# Antibody Fv variants against the Escherichia coli PanD regulatory factor

Target, PanD regulatory factor: MKLTIIRLEKFSDQDRIDLQKIWPEYSPSSLQVDDNHRIYAARFNERLLAAVRVTLSGTEGALDSLRVREVTRRRGVGQYLLEEVLRNNPGVSCWWMADAGVEDRGVMTAFMQALGFTAQQGGWEKC

Starting Fv, with heavy (HC) and light (LC) chains each numbered sequentially: VH: QVQLVQSGAEVKKPGSSVKVSCKASGGSIKNYVVHWVRQAPGQGLEWMGGITPSSGTADYNQRFKGRVTITADESTSTAYMELSSLRSEDTAVYYCARLNIMNPFLLAMDYWGQGTLVTVSS VL: DIVMTQTPLSLSVTPGQPASISCRSSQSDPKGRLTRRLHWYLQKPGQSPQLLIYFASRRASGVPDRFSGSGSGTDFTLKISRVEAEDVGVYYCMQSLQLPYTFGQGTKLEIK

This is the structural model for those sequences.
Amino acid sequence: MKLTIIRLEKFSDQDRIDLQKIWPEYSPSSLQVDDNHRIYAARFNERLLAAVRVTLSGTEGALDSLRVREVTRRRGVGQYLLEEVLRNNPGVSCWWMADAGVEDRGVMTAFMQALGFTAQQGGWEKC
Amino acid sequence: QVQLVQSGAEVKKPGSSVKVSCKASGGSIKNYVVHWVRQAPGQGLEWMGGITPSSGTADYNQRFKGRVTITADESTSTAYMELSSLRSEDTAVYYCARLNIMNPFLLAMDYWGQGTLVTVSS
Amino acid sequence: DIVMTQTPLSLSVTPGQPASISCRSSQSDPKGRLTRRLHWYLQKPGQSPQLLIYFASRRASGVPDRFSGSGSGTDFTLKISRVEAEDVGVYYCMQSLQLPYTFGQGTKLEIK
Repeated sequence: MKLTIIRLEKFSDQDRIDLQKIWPEYSPSSLQVDDNHRIYAARFNERLLAAVRVTLSGTEGALDSLRVREVTRRRGVGQYLLEEVLRNNPGVSCWWMADAGVEDRGVMTAFMQALGFTAQQGGWEKC
Repeated sequence: QVQLVQSGAEVKKPGSSVKVSCKASGGSIKNYVVHWVRQAPGQGLEWMGGITPSSGTADYNQRFKGRVTITADESTSTAYMELSSLRSEDTAVYYCARLNIMNPFLLAMDYWGQGTLVTVSS
Repeated sequence: DIVMTQTPLSLSVTPGQPASISCRSSQSDPKGRLTRRLHWYLQKPGQSPQLLIYFASRRASGVPDRFSGSGSGTDFTLKISRVEAEDVGVYYCMQSLQLPYTFGQGTKLEIK
């Protein structure tokens, strides 16, 4: 079994359960999913371990709600998830991640900087 | 429609402190950076600092090092700027302005408060 | 600090004529990062500043299309194709590329 990064276009029954654990604040049915509003998730042993929301507009992209389940809270899963998001969206020249709902800004800053983002007031940017 | 409503004008003596409030009416400050910008009479605009209420992180213009404190109270949707050790040169209109961090396609101060005149005189 | 230099500092325009305002950054920008961090504000007499142009060239909501922004690197321009009486005020460019954020000195636009 290996960790894979997938784009969720439709949710299985198990996906809905796992997403509720990742994002207890969202109902899976309330999540917007289309070509410009995407959900990427890390899957291992048929279970989702992490997810992030992506919003696209032209050559610009936004990331929000990055969450790794507590049992697997390691920089490696989140890093791989975001690396694959950036790789799978090569037409995006500028990325923004908002400093909203972030528990530890210092830890998130170190994490985002390792991915080539620069800390800005209110978030992190990679252009 | 969201408006930023600031506290009223103040007259202060040199050496005292002033605390200006900025309340988001009809909305929250949760997803914004709240900036503070001042304008002395007949002068241009000077950025003082800003706060990201969701993380509590504030950044300051080093020109005001040690004299300015910016805070936010999400429960009341209000940001505050406190300037201490006031001098006559601090006489200015103080503005708050917001930047929506959840809209990466418009990362700029898109709404401003009405301004608060602070007069420092002996 | 990045110094933003505006020229001219004052201009007087006949209604219906074009106007042009320049803004130049004191710091080189070889990677072109300032474009997404360069904004224009208008402060009409007795009012708070209002966002006019952001990201160098994008018009804010409600801004007429006679206003346009352009530029790259360290040199940026705000143009008004046909000045109207309601356009009077002071125009400021502003950089949000690095702390402290800074404004240009302002350009006062008056009607002849």

All structures were computed rather than measured, so every effect on binding is a prediction.

## HC lysine 30 to arginine

Computed binding stayed about level, and the mutation was not kept. Neither basic side chain made steady contact with the target from this CDR-H1 position.

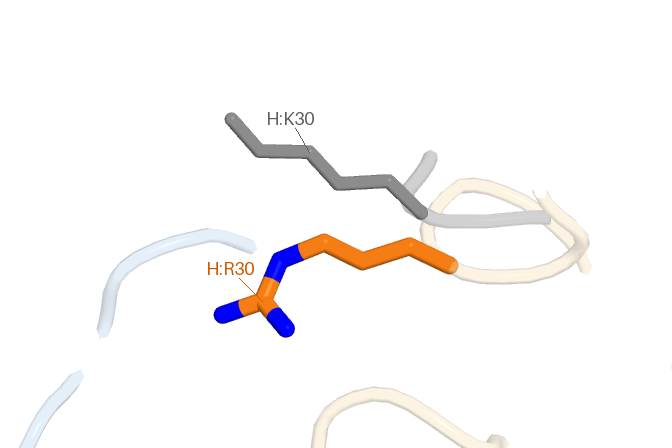
HC lysine 30 to arginine, with the old side chain gray and the new orange; target residues, blue elsewhere, are too distant to appear. Each close-up shows one of several predicted models, with close polar atoms joined by dashes; the text follows the consensus of the predictions, so the two can differ.

## HC lysine 30 to arginine, proline 53 to valine and serine 54 to alanine; LC arginine 33 to asparagine

This variant brought a predicted gain and became the parent sequence. In CDR-H2, HC Ala54 packed against target Ala100, replacing the serine's hydrogen bond to the target Asp99 backbone. HC Arg30 grazed the same target loop, HC Val53 made no steady contact, and LC position 33 traded a faint touch on target Thr118 for one on Cys127. No single mutation could be credited.

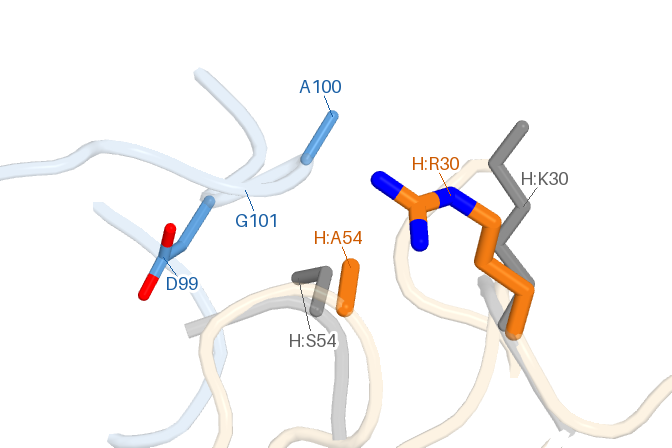
HC serine 54 to alanine and lysine 30 to arginine, beside target Asp99, Ala100 and Gly101.

## HC alanine 54 to serine, serine 55 to threonine, leucine 106 to lysine and leucine 107 to proline

The predicted loss was large. HC Ser54 recovered its hydrogen bond, but HC Thr55 only rested against target Asp99, where serine had bonded to it. In CDR-H3, HC Lys106 made no steady contact, and HC Pro107 lost the leucine's packing on target Trp96. Proline may also have distorted the loop.

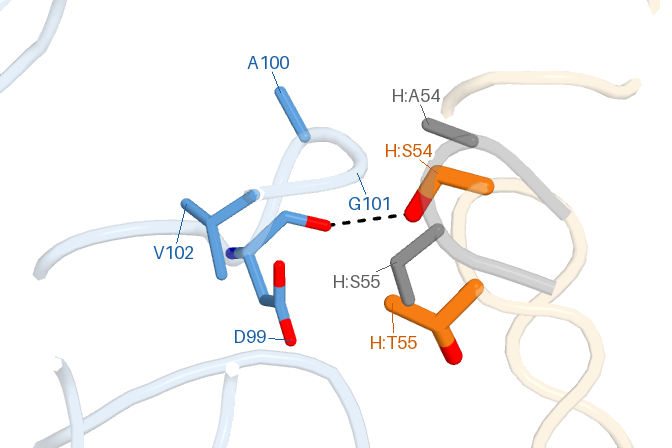
HC alanine 54 to serine and serine 55 to threonine, beside target Asp99 through Val102.

## LC alanine 60 to phenylalanine

The predicted effect was neutral, and the parent sequence stood. Neither residue engaged the target from this CDR-L2 position.

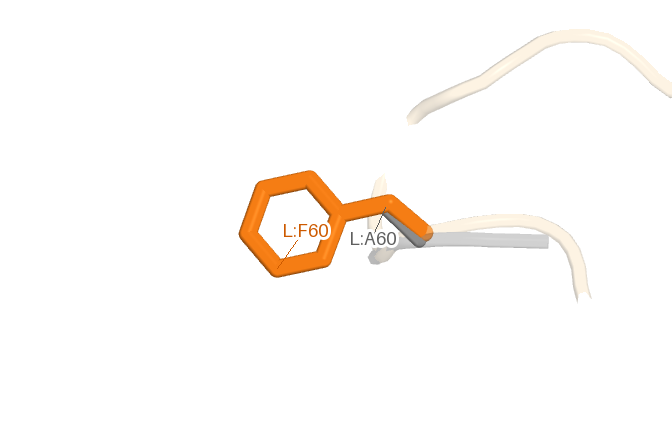
LC alanine 60 to phenylalanine, with no target residue nearby.

## HC threonine 52 to tyrosine

Computed binding went down sharply. HC Thr52 had fitted against target Asp99 and Gly122 and hydrogen-bonded to the latter's backbone. The variant could not be placed reliably on the target, perhaps because the ring was too large for that space.

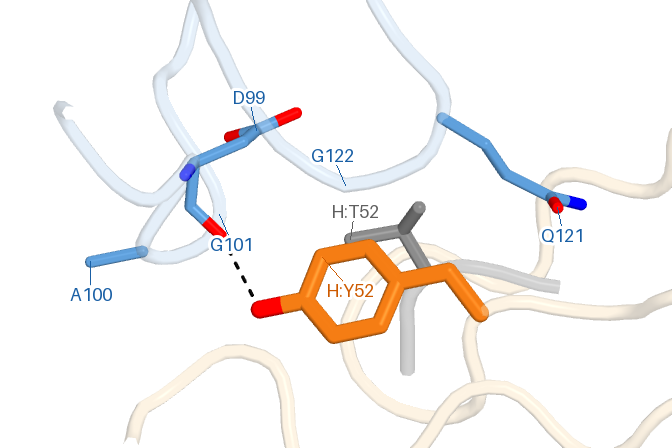
HC threonine 52 to tyrosine, near target Asp99, Gln121 and Gly122.

## HC serine 28 to asparagine and valine 34 to isoleucine; LC alanine 60 to phenylalanine

A slight predicted gain carried all three into the parent sequence. None of these positions steadily touched the target before or after, so the contacts did not explain it.

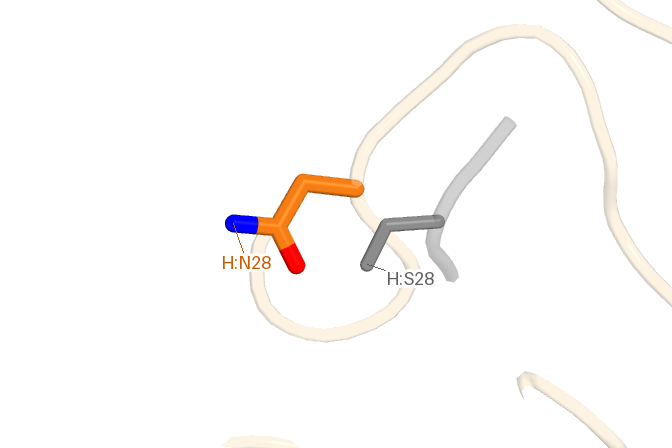
HC serine 28 to asparagine, with no target residue in range.

## HC leucine 99 to threonine

Computed binding went up slightly, and the mutation was kept. Neither residue contacted the target steadily, but HC Asp59 gained a salt bridge to target Arg105 and HC Ser55 settled against target Gly101. The smaller CDR-H3 side chain may have acted indirectly.

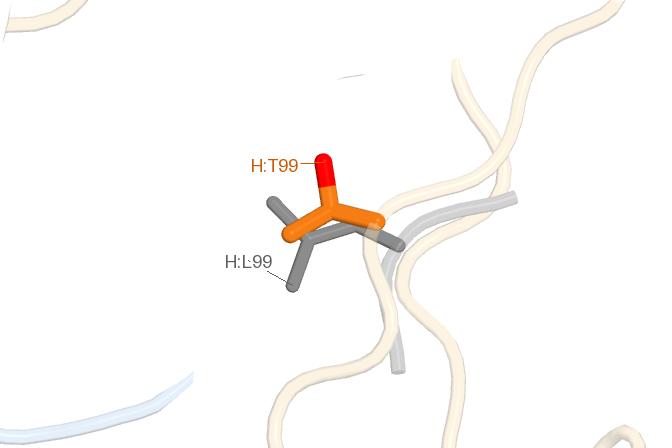
HC leucine 99 to threonine, with no target residue close enough to draw.

## HC serine 55 to threonine; LC serine 96 to asparagine

This pair was expected to hurt binding and was dropped. HC Thr55 again lost the hydrogen bond to target Asp99, packing against it and Arg105 instead, while LC position 96 still only brushed target Gln120. Threonine's extra methyl may have turned the hydroxyl away, though hydrogen bonds also shifted elsewhere.

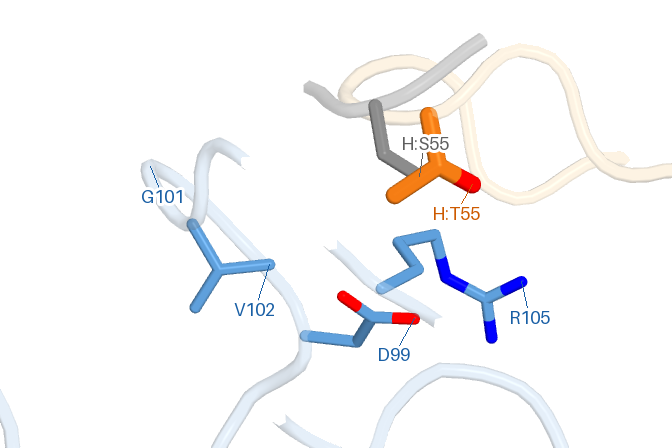
HC serine 55 to threonine, among target Asp99, Gly101, Val102 and Arg105.

## HC tyrosine 32 to phenylalanine, alanine 54 to serine and leucine 106 to glycine; LC tyrosine 101 to aspartate

The predicted effect was negative. HC Ser54 bonded to the target Asp99 backbone, and LC Asp101 replaced aromatic packing on target Gln121 with a hydrogen bond. However, that glutamine lost its contacts with HC Val33 and Gly50, so the new bonds may not have repaid the disruption. HC positions 32 and 106 remained without steady contacts.

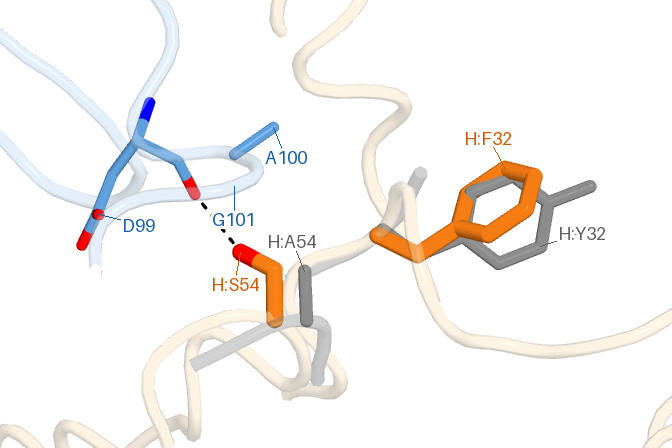
HC alanine 54 to serine and tyrosine 32 to phenylalanine, with target Asp99 through Gly101.

## HC phenylalanine 105 to tyrosine; LC arginine 37 to lysine

Computed binding went up, making this variant the parent sequence. HC Tyr105 lay against target Ser57 and Glu60, as phenylalanine had. In CDR-L1, LC Lys37 kept the salt bridge to target Glu125 but gave up packing on Gln120. No added contact accounted for the gain.

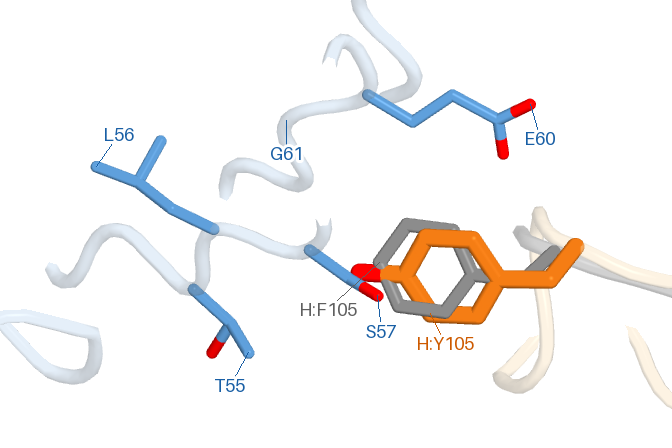
HC phenylalanine 105 to tyrosine, beside target Thr55, Ser57 and Glu60.

## HC alanine 54 to valine, methionine 102 to asparagine and leucine 107 to tyrosine

A large predicted loss followed. HC Val54 spread across target Asp99 through Gly101, HC Tyr107 reached beyond target Trp96 to Gln120 and Gln121, and HC position 102 still skimmed target Ala98. Meanwhile HC Arg30 lost its hydrogen bond to the target Ala100 backbone, and HC Pro104 left target Trp96. The added bulk may have displaced these neighbors.

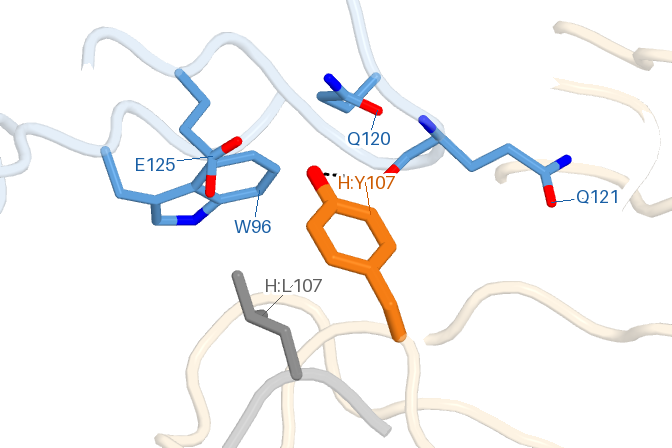
HC leucine 107 to tyrosine, among target Trp96, Gln120, Gln121 and Glu125.

## HC tyrosine 105 to phenylalanine

This reversion left predicted binding about the same, and tyrosine stayed. Both rings covered target Ser57 and Glu60, with phenylalanine also reaching Thr55. The hydroxyl thus seemed dispensable, pointing to LC Lys37 as the likely source of the earlier gain.

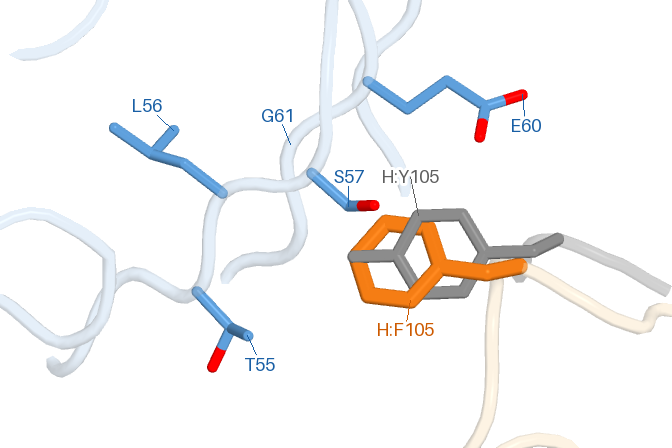
HC tyrosine 105 to phenylalanine, beside target Thr55, Ser57 and Glu60.

## HC threonine 99 to isoleucine and tyrosine 105 to phenylalanine; LC lysine 37 to arginine

Computed binding went down. HC Ile99 made no steady contact, HC Phe105 added target Thr55, and LC Arg37 regained target Gln120 while still pairing with Glu125. These contacts did not explain the loss, but phenylalanine alone had been neutral, which implicated one or both of the other mutations.

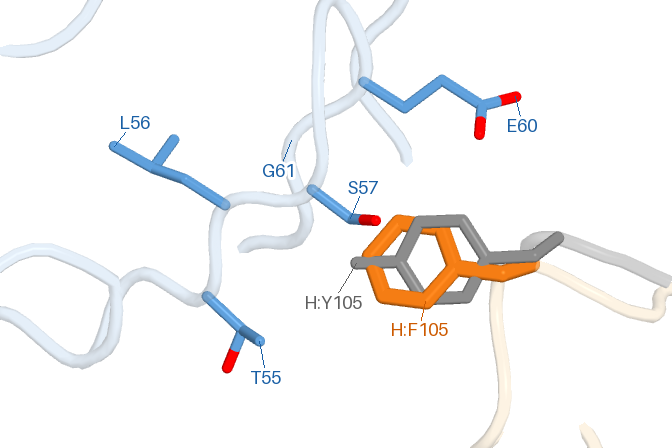
HC tyrosine 105 to phenylalanine, near target Thr55, Ser57 and Glu60.

## HC arginine 30 to threonine and tyrosine 105 to phenylalanine; LC lysine 37 to arginine and arginine 58 to lysine

Together these produced a predicted loss. HC Thr30 lacked the hydrogen bond to the target Ala100 backbone, and LC Lys58 lacked the salt bridge to target Glu60, suggesting that both contacts needed arginine's reach. HC Phe105 and LC Arg37 kept their positions' partners, although removing LC Lys37 may itself have contributed.

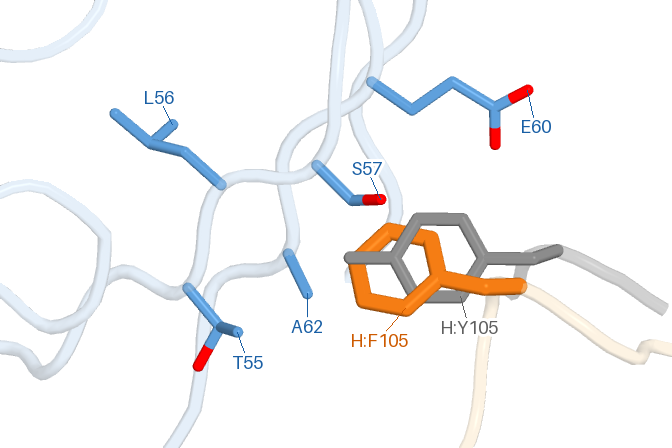
HC tyrosine 105 to phenylalanine, with target Thr55, Ser57, Glu60 and Ala62.

## HC proline 104 to leucine

No clear change in binding was predicted, so proline remained. HC Leu104 retained target Trp96 and also reached Glu60, Gly61 and Ala62. Losing proline's rigidity may have offset the broader packing.

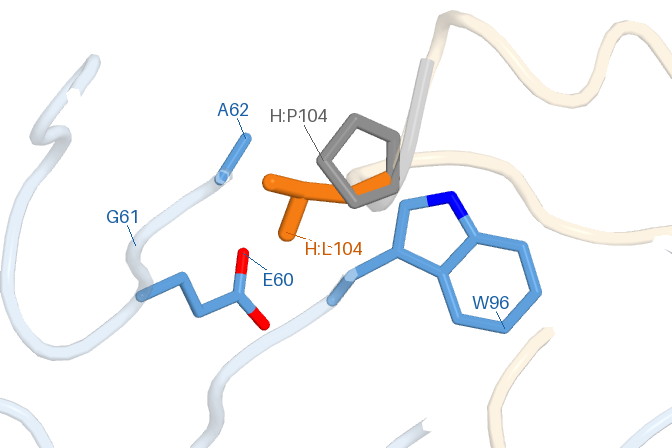
HC proline 104 to leucine, beside target Glu60, Gly61, Ala62 and Trp96.

## HC glycine 50 to valine, alanine 54 to tyrosine and serine 55 to leucine; LC arginine 58 to asparagine

The predicted effect was strongly negative, and no dependable bound arrangement emerged. The three small HC residues had sat against target Gln121 and Asp99 through Gly101, where larger ones plausibly clashed. LC Asn58 also lacked the charge that had paired with target Glu60.

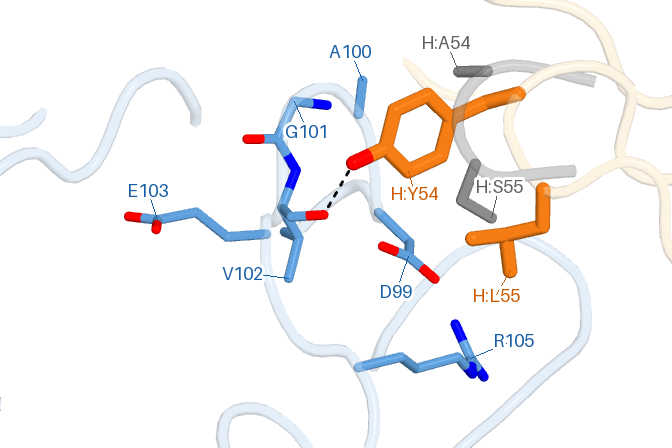
HC alanine 54 to tyrosine and serine 55 to leucine, near target Asp99 through Glu103 and Arg105.

## HC serine 55 to histidine, isoleucine 101 to tyrosine, tyrosine 105 to methionine and leucine 107 to phenylalanine

Computed binding fell steeply, and the model was too uncertain to assign new contacts. In the parent sequence, HC Ile101 had packed against target Ala98 and Gly122, HC Leu107 against target Trp96, and HC Tyr105 against target Ser57 and Glu60. HC Ser55 had bonded to target Asp99. Three new rings may have overcrowded the interface.

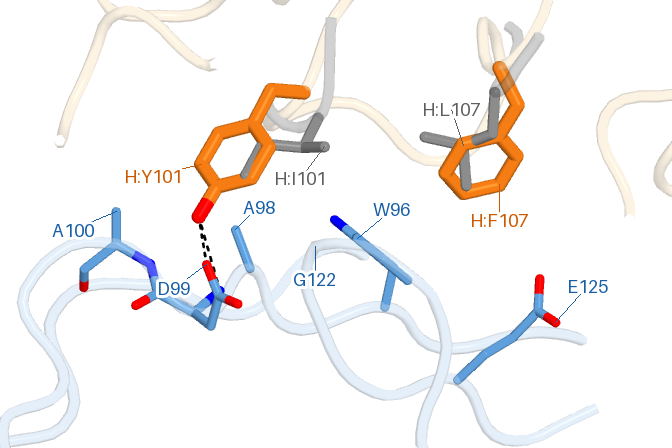
HC isoleucine 101 to tyrosine and leucine 107 to phenylalanine, near target Trp96, Ala98 and Gly122.

## The mutations carried forward

The best design was the variant that introduced HC Tyr105 and LC Lys37, with a large predicted gain over the start. It also carried HC Asn28, Arg30, Ile34, Val53, Ala54 and Thr99, and LC Asn33 and Phe60.

Final sequence: VH: QVQLVQSGAEVKKPGSSVKVSCKASGGNIRNYVIHWVRQAPGQGLEWMGGITVASGTADYNQRFKGRVTITADESTSTAYMELSSLRSEDTAVYYCARTNIMNPYLLAMDYWGQGTLVTVSS VL: DIVMTQTPLSLSVTPGQPASISCRSSQSDPKGNLTRKLHWYLQKPGQSPQLLIYFASRRFSGVPDRFSGSGSGTDFTLKISRVEAEDVGVYYCMQSLQLPYTFGQGTKLEIK

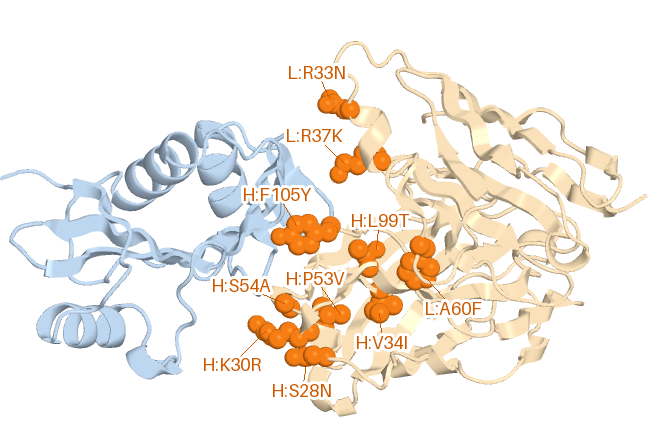
The final complex, with the target pale blue, the binder pale orange and mutated side chains as orange spheres.

The predictions favored a compact CDR-H2 against the target loops around Asp99 and Gln121: HC Gly50, Thr52 and Ser55 for hydrogen bonds, and HC Ala54 for packing. Around these, HC Arg30 reached the target Ala100 backbone, HC Asp59 paired with target Arg105, and HC Val33 and LC Tyr101 lay against target Gln121.

In CDR-H3, they favored aliphatic HC Ile101 and Leu107 around target Trp96, with the isoleucine's backbone hydrogen-bonded to it, and accepted either phenylalanine or tyrosine at HC position 105. The target's acidic residues were best met by positive charge, with LC Arg36 and Arg58 at target Glu60, and LC Lys37 at target Glu125.

The predictions argued against tyrosine at HC position 52. On the less direct evidence of combined mutations, they also disfavored bulk elsewhere in CDR-H2 and replacing HC Ser55, HC Leu107 or LC Arg58. Added contacts alone were a poor guide to computed binding.